Client: Which surface of the target does this nanobody cover? The target is a dehydrogenase from Spartinivicinus, possibly just one domain of it.

Target sequence: MSTTPSLEALFNQLANGIKQASSEVNQETLTNWINRCQELAECFKQGDEAAYQQGQDTVCQLINYWPQLTHLISRDLLWLLGGECLHFMPEEEIAVYQQLEELQASAEAANQSFDWQETKQLLNTQKTNSQVTTNKQFH

Starting nanobody: EVKLVESGGGLVQPGGSLRLSCAASGSTSSILAMGWYRQTPGKQRDLVADINKDGLTNYGDSVKGRFTISRDNTKNTVYLQMNSLKPEDTAVYYCYGVSKYLYPYWGQGTQVTVSS

A model of the two together, with the target as the first chain:
């Protein structure tokens, strides 16, 4: 049963990814980034609203200083953090996440189960098919 | 959207030098960073070096001190100066780029062979 990923889990995932990468790169420098991600995960676990700004800053700085690690930054993390992180998302991706949030709210209101990852993949497929179908209908 | 084309690979003796170039074309203003990975058969790609828009650099441990990455912003080109080459540096060298949306772009690769 899949649910919306928590920011706690996403920052722990990022910390673990960086830790695995540190065996190939300067470990002392990456230790600071690992610790920042782990601290943020704990802050989100405790519901600390100040963690959003700190999380956004950490992710943006990671992108700037460590471009080889950007594959470790999930799209869900960018969306759920919001703010400055949305600058790394194209408009069509933001629209998919907005619709995903709307479908989740509808499922919750109807007491229906909701699978975040499965629904996100389905929306990406439907968006492509809708664009193709719409073009044929208009021409 | 972005096309990366490597050049400068070849055969060189141990202790020699080579300079690789990677030219970016297309929507190059959207590139946050460019760099080099290398791959030997049967192994995963290893970071060689990268450089961001501000000139900040990273190097893999095995090449630090021997290789230098640089960027010519007027030509959207990155260079990898490889000095003191060893047989262990033999690999296919791939240029890569990271877009503003964090999508990777890869070049076709260029062979570097260090052999007597």
């Amino acid at each position: 049963m899949s649910t919306t990923p928590s920011l706690e889990a996403l920052f722990n995932q990022l910390a673990n990814g960086i830790k695995q990468a540190s065996s190939e790169v300067n470990q002392e420098t990456l230790t600071n980034w690992i610790n920042r991600c782990q601290e943020l995960a704990e802050c989100f676990k405790q519901g600390d609203e100040a963690a959003y700004q700190q999380g956004q800053d950490t992710v943006c700085q990671l992108i700037n200083y460590w471009p080889q690690l950007t594959h470790l930054i999930s799209r869900d993390l960018l969306w759920l953090l919001g703010g400055e992180c949305l600058h790394f998302m194209p408009e069509e991706e933001i629209a998919v996440y907005q619709q995903l949030e709307e479908l989740q709210a509808s499922a919750e209101a109807a007491n229906q189960s909701f699978d975040w990852q499965e629904t996100k993949q389905l929306l990406n497929t439907q968006k492509t098919n809708s664009q193709v179908t719409t073009n044929k209908q208009f021409h | 959207e972005v096309k990366l084309v490597e050049s400068g690979g070849g055969l060189v003796q141990p202790g020699g030098s080579l300079r690789l170039s990677c030219a970016a074309s297309g929507s190059t203003s959207s590139i946050l960073a460019m760099g080099w990975y290398r791959q030997t058969p049967g192994k995963q790609r290893d970071l060689v070096a990268d450089i961001n828009k501000d000139g900040l650099t990273n190097y893999g441990d095995s090449v630090k001190g021997r290789f230098t990455i640089s960027r010519d912003n007027t030509k959207n080109t990155v260079y990898l100066q490889m000095n003191s080459l060893k047989p262990e540096d033999t690999a296919v060298y791939y240029c890569y780029g990271v877009s503003k949306y964090l999508y990777p772009y890869w070049g076709q690769g260029t062979q570097v062979t260090v052999s007597s």

Consultant: It covers a largely helical patch, from target Ile63 to Thr70 and across to Arg75, Phe88, Met89 and Pro90. Numbering is sequential along each chain, with no antibody scheme. Every structure and binding outcome here is a prediction, with no measurement behind it.

Client: Each trial alters the best design so far, the parent sequence. What about Y101F with Y103R, in CDR3?

Consultant: Binder Tyr101 lies against target Phe88, Met89 and Pro90, and its backbone hydrogen-bonds to Arg75. Binder Tyr103 only grazes target Arg75, Pro90 and Glu93. The pair underperforms badly in silico. No reliable binding pose emerges, and this trial alone cannot separate the two substitutions.

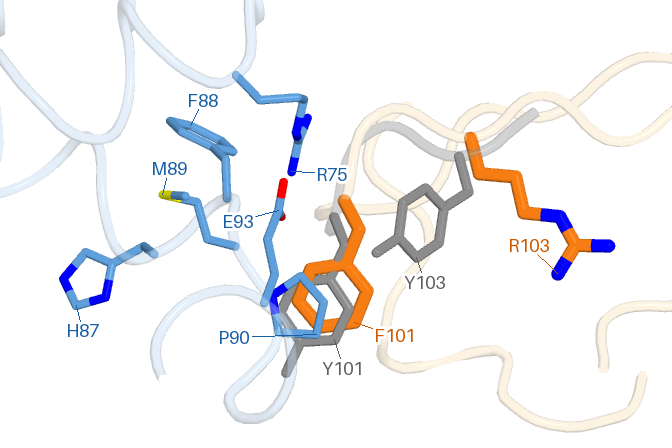
Y101F and Y103R near target Arg75, Phe88, Pro90 and Glu93, with old side chains gray, new ones orange and target residues blue. In every panel, a dashed line is a polar contact in that particular model; only those that persist from model to model count as bonds in the text.

Client: What does P104K do?

Consultant: Pro104, in the binder's CDR3, has no stable contact with the target. The substitution is expected to reduce affinity sharply. The complex becomes uncertain, perhaps because proline's rigid ring helps shape the loop.

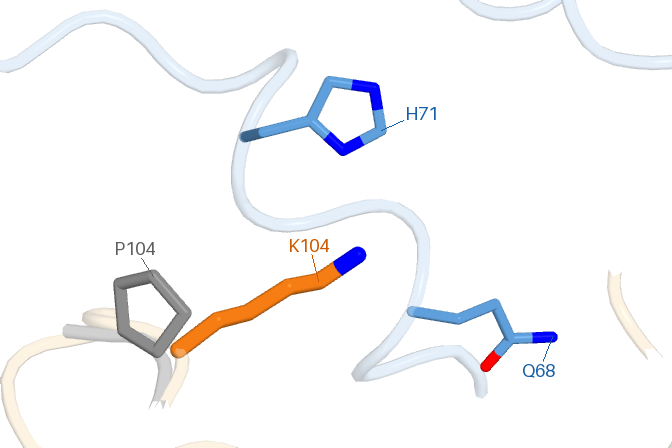
P104K beside target Gln68 and His71.

Client: And D50E with L56P, in CDR2?

Consultant: Binder Asp50 brushes target Pro67 and Gln68, while binder Leu56 rests on target Tyr65. This variant is a poorer predicted binder. Glu50 packs against both of its neighbors and hydrogen-bonds to Gln68, and Pro56 still meets Tyr65. The contacts don't explain the decline, though proline may strain the backbone.

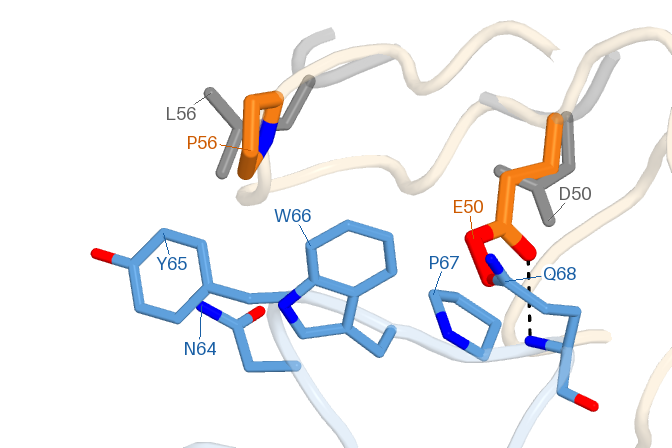
D50E and L56P with target Tyr65, Pro67 and Gln68.

Client: Suppose D50E comes with L56M and Y101Q.

Consultant: The original residues face target Pro67 and Gln68, Tyr65, and the Phe88 to Pro90 stretch, respectively. The combination is a far poorer predicted binder. It has no dependable placement; losing the ring at binder position 101 is one possible cause among three changes.

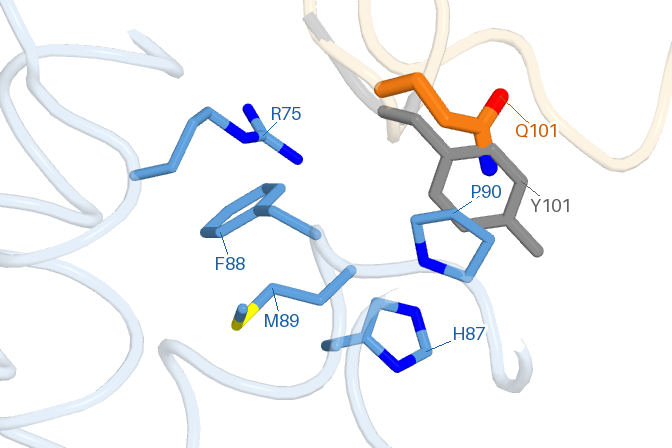
Y101Q with target Arg75, Phe88, Met89 and Pro90.

Client: How do N58S and Y101R fare?

Consultant: Asn58 in CDR2 hydrogen-bonds to the backbone of target Tyr65 and leans on Trp66; binder Tyr101 covers the Phe88 patch. Together the substitutions are expected to reduce affinity greatly. The binding mode is unresolved, plausibly because two contact points change at once.

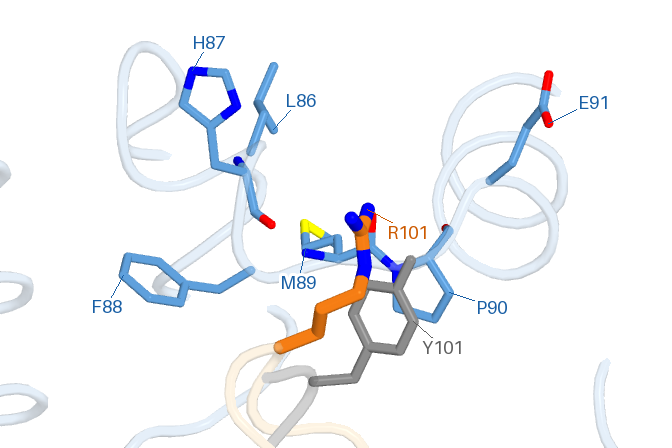
Y101R with target Phe88, Met89, Pro90 and Glu91.

Client: What about D54Q with Y101S?

Consultant: Asp54 in CDR2 only skims target Asn64, whereas binder Tyr101 spans Phe88 to Pro90. In silico, this trial underperforms by a wide margin. No trustworthy pose appears. Serine may be too small to replace the ring, although its effect is not isolated.

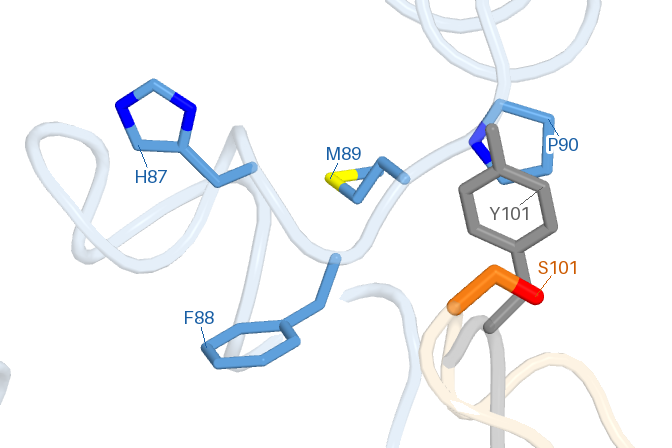
Y101S facing target His87 through Pro90.

Client: And N52G with V98I?

Consultant: Asn52 in CDR2 hydrogen-bonds to both the backbone and side chain of target Asn64. Val98 in CDR3 lightly touches target Pro67 and Thr70. The result is a poorer predicted binder. Gly52 holds no steady contact and Ile98 remains marginal, so the lost hydrogen bonds are the likelier cause.

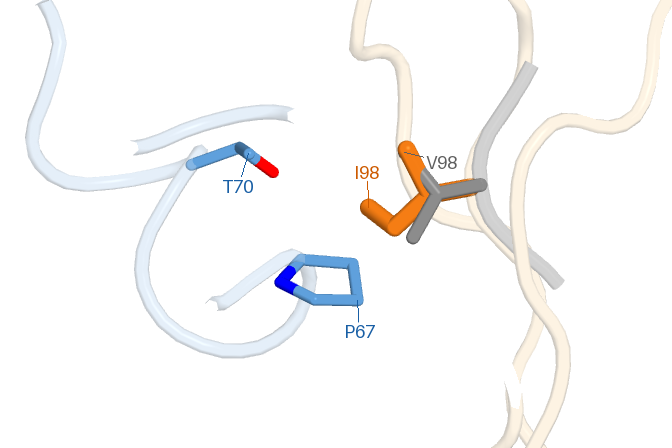
V98I next to target Pro67 and Thr70.

Client: What happens with Y103R alone?

Consultant: Binder Tyr103 sits at the fringe of target Arg75, Pro90 and Glu93. Arginine there is expected to reduce affinity severely. The pose is again uncertain, so this substitution could account for the first trial. Repulsion from target Arg75, or lost support for CDR3, may be responsible.

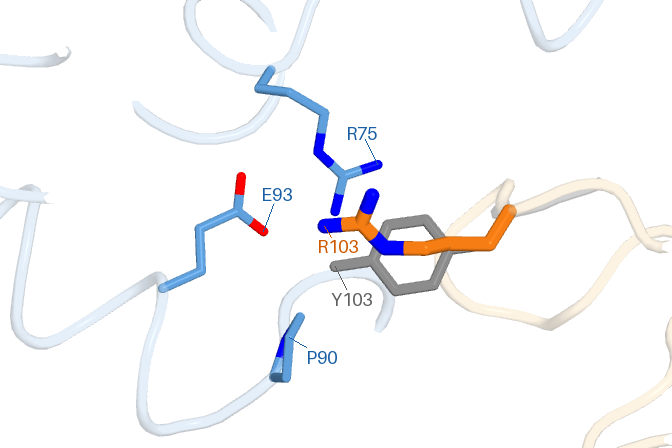
Y103R laid onto the earlier design's pose, near target Arg75, Pro90 and Glu93.

Client: And Y101N alone?

Consultant: It replaces the binder ring lying across target Phe88, Met89 and Pro90. The variant underperforms heavily in silico. Asn101 keeps the backbone bond to Arg75 and the Pro90 contact but loses Phe88 and Met89, while binder Tyr96 picks up target Gln68. That suggests broad nonpolar coverage matters here, and the backbone bond is not enough.

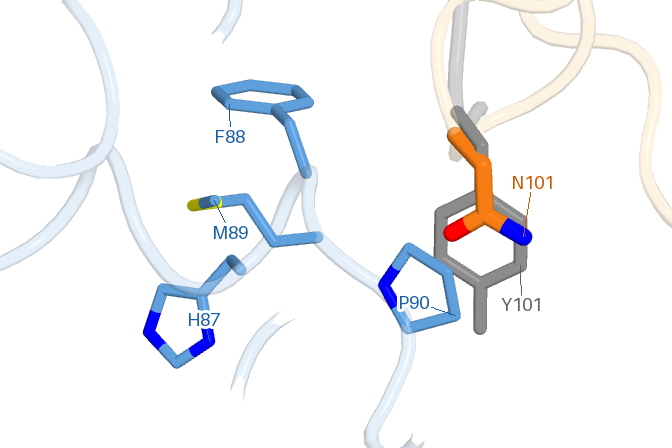
Y101N opposite target Phe88, Met89 and Pro90.

Client: What does L56F with Y101F give?

Consultant: Binder Leu56 meets target Tyr65, and binder Tyr101 the Phe88 patch. This pair outperforms in silico and becomes the parent sequence. Phe101 retains all of tyrosine's contacts, so the hydroxyl looks dispensable. Phe56 stays on Tyr65, where a ring may offer more surface, but neither substitution can be credited separately.

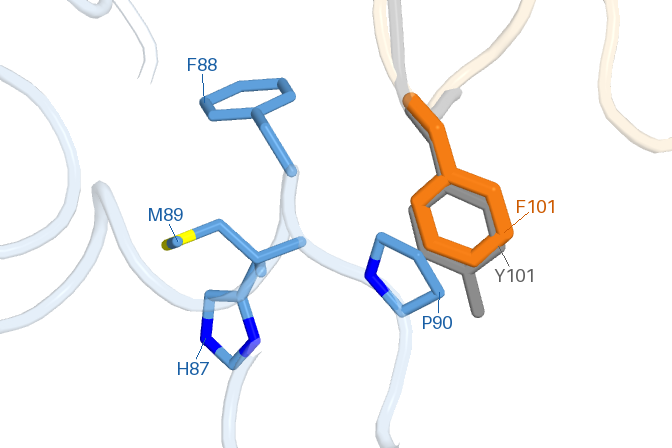
Y101F against target Phe88, Met89 and Pro90.

Client: From that parent sequence, what about N58I?

Consultant: Binder Asn58 bonds to the target's Tyr65 backbone and touches Trp66. Isoleucine makes a much poorer predicted binder. It keeps Trp66, but its side chain cannot hydrogen-bond. Binder Leu32, Leu47 and Asp50 also lose target Phe88, Gln68 and Pro67, respectively, suggesting that the bond helps seat the wider interface.

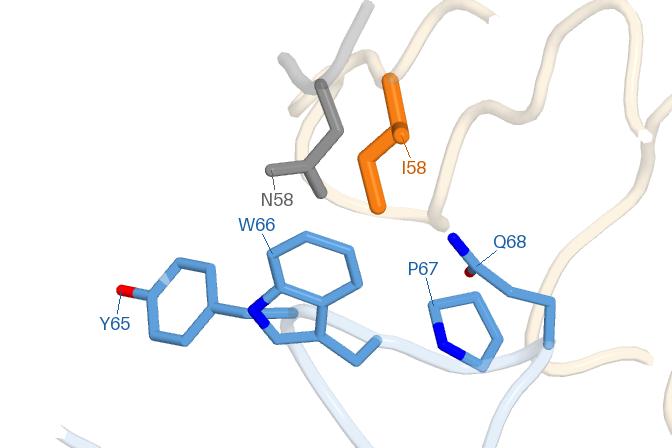
N58I beside target Tyr65 through Gln68.

Client: And N58L?

Consultant: The same asparagine goes, from its place against target Tyr65 and Trp66. This too is expected to reduce affinity substantially. Leu58 contacts Trp66 and Gln68, but the hydrogen bond disappears and binder Leu32 leaves target Phe88. Nonpolar contact apparently cannot replace that polar anchor.

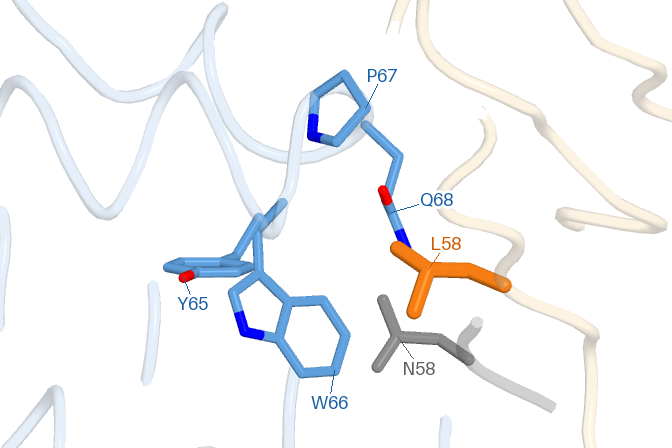
N58L with target Tyr65, Trp66 and Gln68.

Client: How does V98L compare?

Consultant: In the parent sequence, binder Val98 rests against target Pro67. Leucine is expected to enhance affinity, and it is carried forward. Leu98 reaches both Pro67 and Thr70, although binder Leu102 gives up Thr70. The longer side chain probably fills this space more fully.

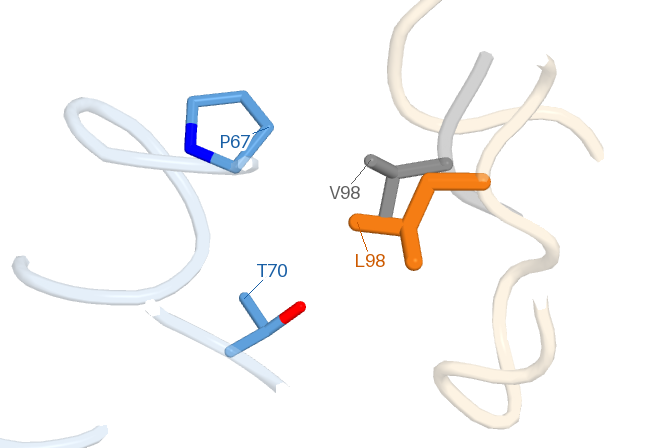
V98L alongside target Pro67 and Thr70.

Client: What about P104R?

Consultant: Binder Pro104 still has no lasting target contact. The variant underperforms in silico. Arg104 gains hydrogen bonds to target His71 and the Gln68 backbone, so contacts don't explain the result. As with lysine, losing proline's constraint or adding positive charge may be costly.

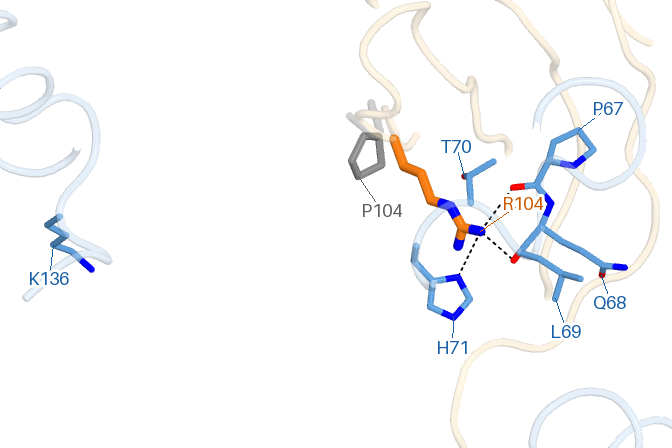
P104R near target Gln68, Thr70 and His71.

Client: And F101L with Y103N?

Consultant: Binder Phe101 covers target Phe88 to Pro90 and bonds through its backbone to Arg75, with binder Tyr103 at the patch's edge. This is a far poorer predicted binder. The nanobody shifts, Leu101 keeps only Pro90, and Asn103 has no stable partner. Removing both rings probably unsettles CDR3.

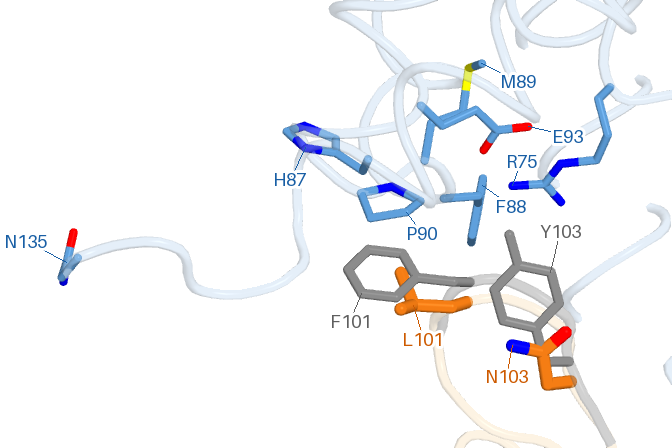
F101L and Y103N with target Arg75, Phe88, Pro90 and Glu93.

Client: What does A33L do in CDR1?

Consultant: Binder Ala33 sets its methyl group against target Pro67. In silico, leucine underperforms drastically. No convincing pose remains, most likely because there is too little room for a larger side chain.

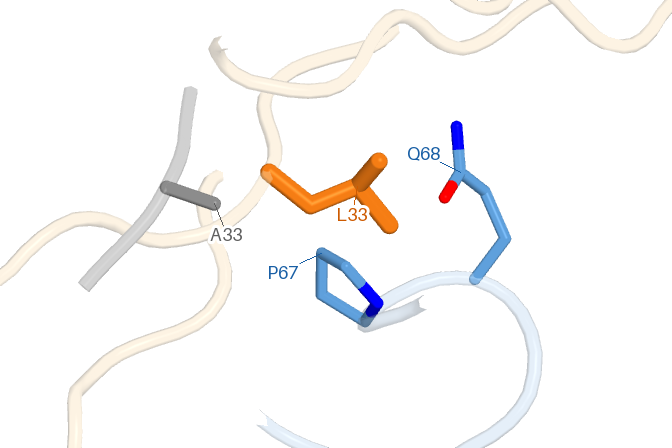
A33L facing target Pro67 and Gln68.

Client: How about L32G with L98P?

Consultant: Leu32 in CDR1 contacts target Phe88, and binder Leu98 spans target Pro67 and Thr70. These substitutions are expected to reduce affinity markedly. The pose moves, Gly32 loses steady contact and Pro98 retains only Pro67. Reduced packing and altered backbone flexibility could both contribute.

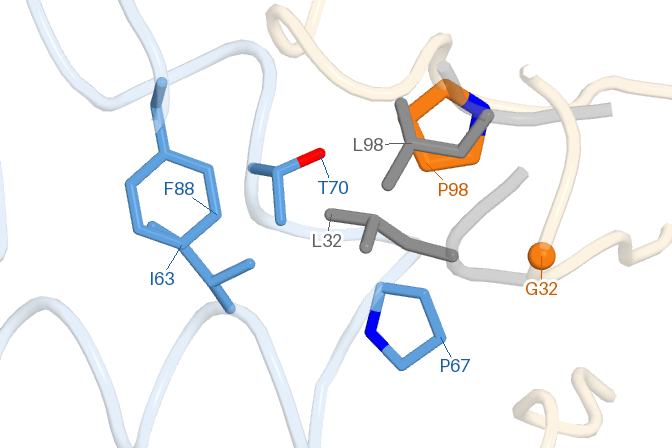
L98P and L32G with target Ile63, Pro67, Thr70 and Phe88.

Client: And L32I, D50I and S99D together?

Consultant: Binder Leu32 touches target Phe88, binder Asp50 touches target Pro67, and Ser99 in CDR3 has no consistent partner. The trio gives a better predicted binder and is kept. Ile50 lies against Pro67 and Gln68, Ile32 merely grazes target Ile63, and Asp99 makes no steady contact. Replacing a charge with a nonpolar group beside Pro67 may help, but no variant isolates that.

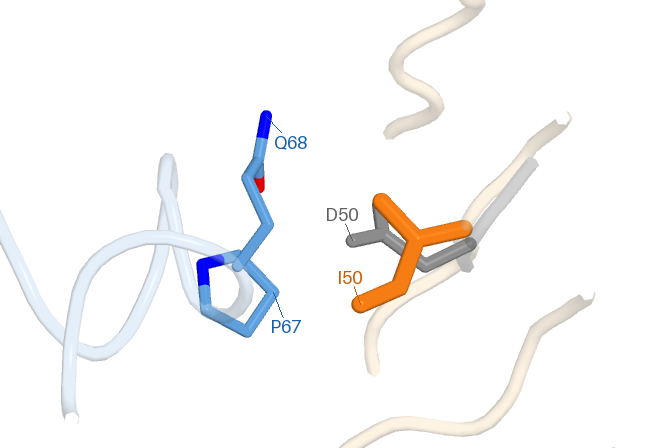
D50I against target Pro67 and Gln68.

Client: Which design comes out best overall?

Consultant: The one carrying L32I, D50I, L56F, V98L, S99D and Y101F. It is a far better predicted binder than the start, with a confidently modelled interface.

Final sequence: EVKLVESGGGLVQPGGSLRLSCAASGSTSSIIAMGWYRQTPGKQRDLVAIINKDGFTNYGDSVKGRFTISRDNTKNTVYLQMNSLKPEDTAVYYCYGLDKFLYPYWGQGTQVTVSS

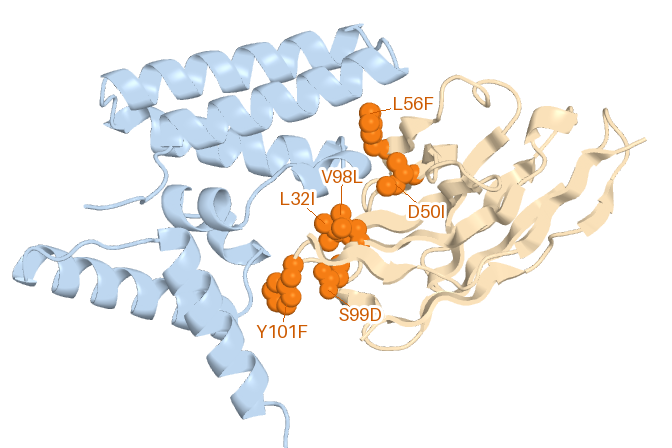
The whole final complex, with the target pale blue, the binder pale orange and side chains that differ from the start as orange spheres.

Client: So what does this target want from a binder?

Consultant: The predictions favor nonpolar packing held in place by a few hydrogen bonds. An aromatic ring at binder position 101 covers target Phe88, Met89 and Pro90, with binder Leu102 alongside on target Ile63 and Phe88. Around target Pro67, Gln68 and Thr70, they favor a small Ala33 and the aliphatic Leu47, Ile50 and Leu98 on the binder, while binder Phe56 meets target Tyr65. Support for Ile50 and Phe56 comes only from combined substitutions. Binder Asn52 supplies hydrogen bonds to target Asn64, and binder Asn58 to the target's Tyr65 backbone and Gln68.

They also favor keeping binder Tyr103 and Pro104, despite their scant contact. They argue against nonaromatic residues at 101, aliphatic replacements at 58, bulk at 33, and positive charge at 103 or 104. Glycine or proline introduced at contact positions appears only in poorer predicted binders, though always alongside another substitution.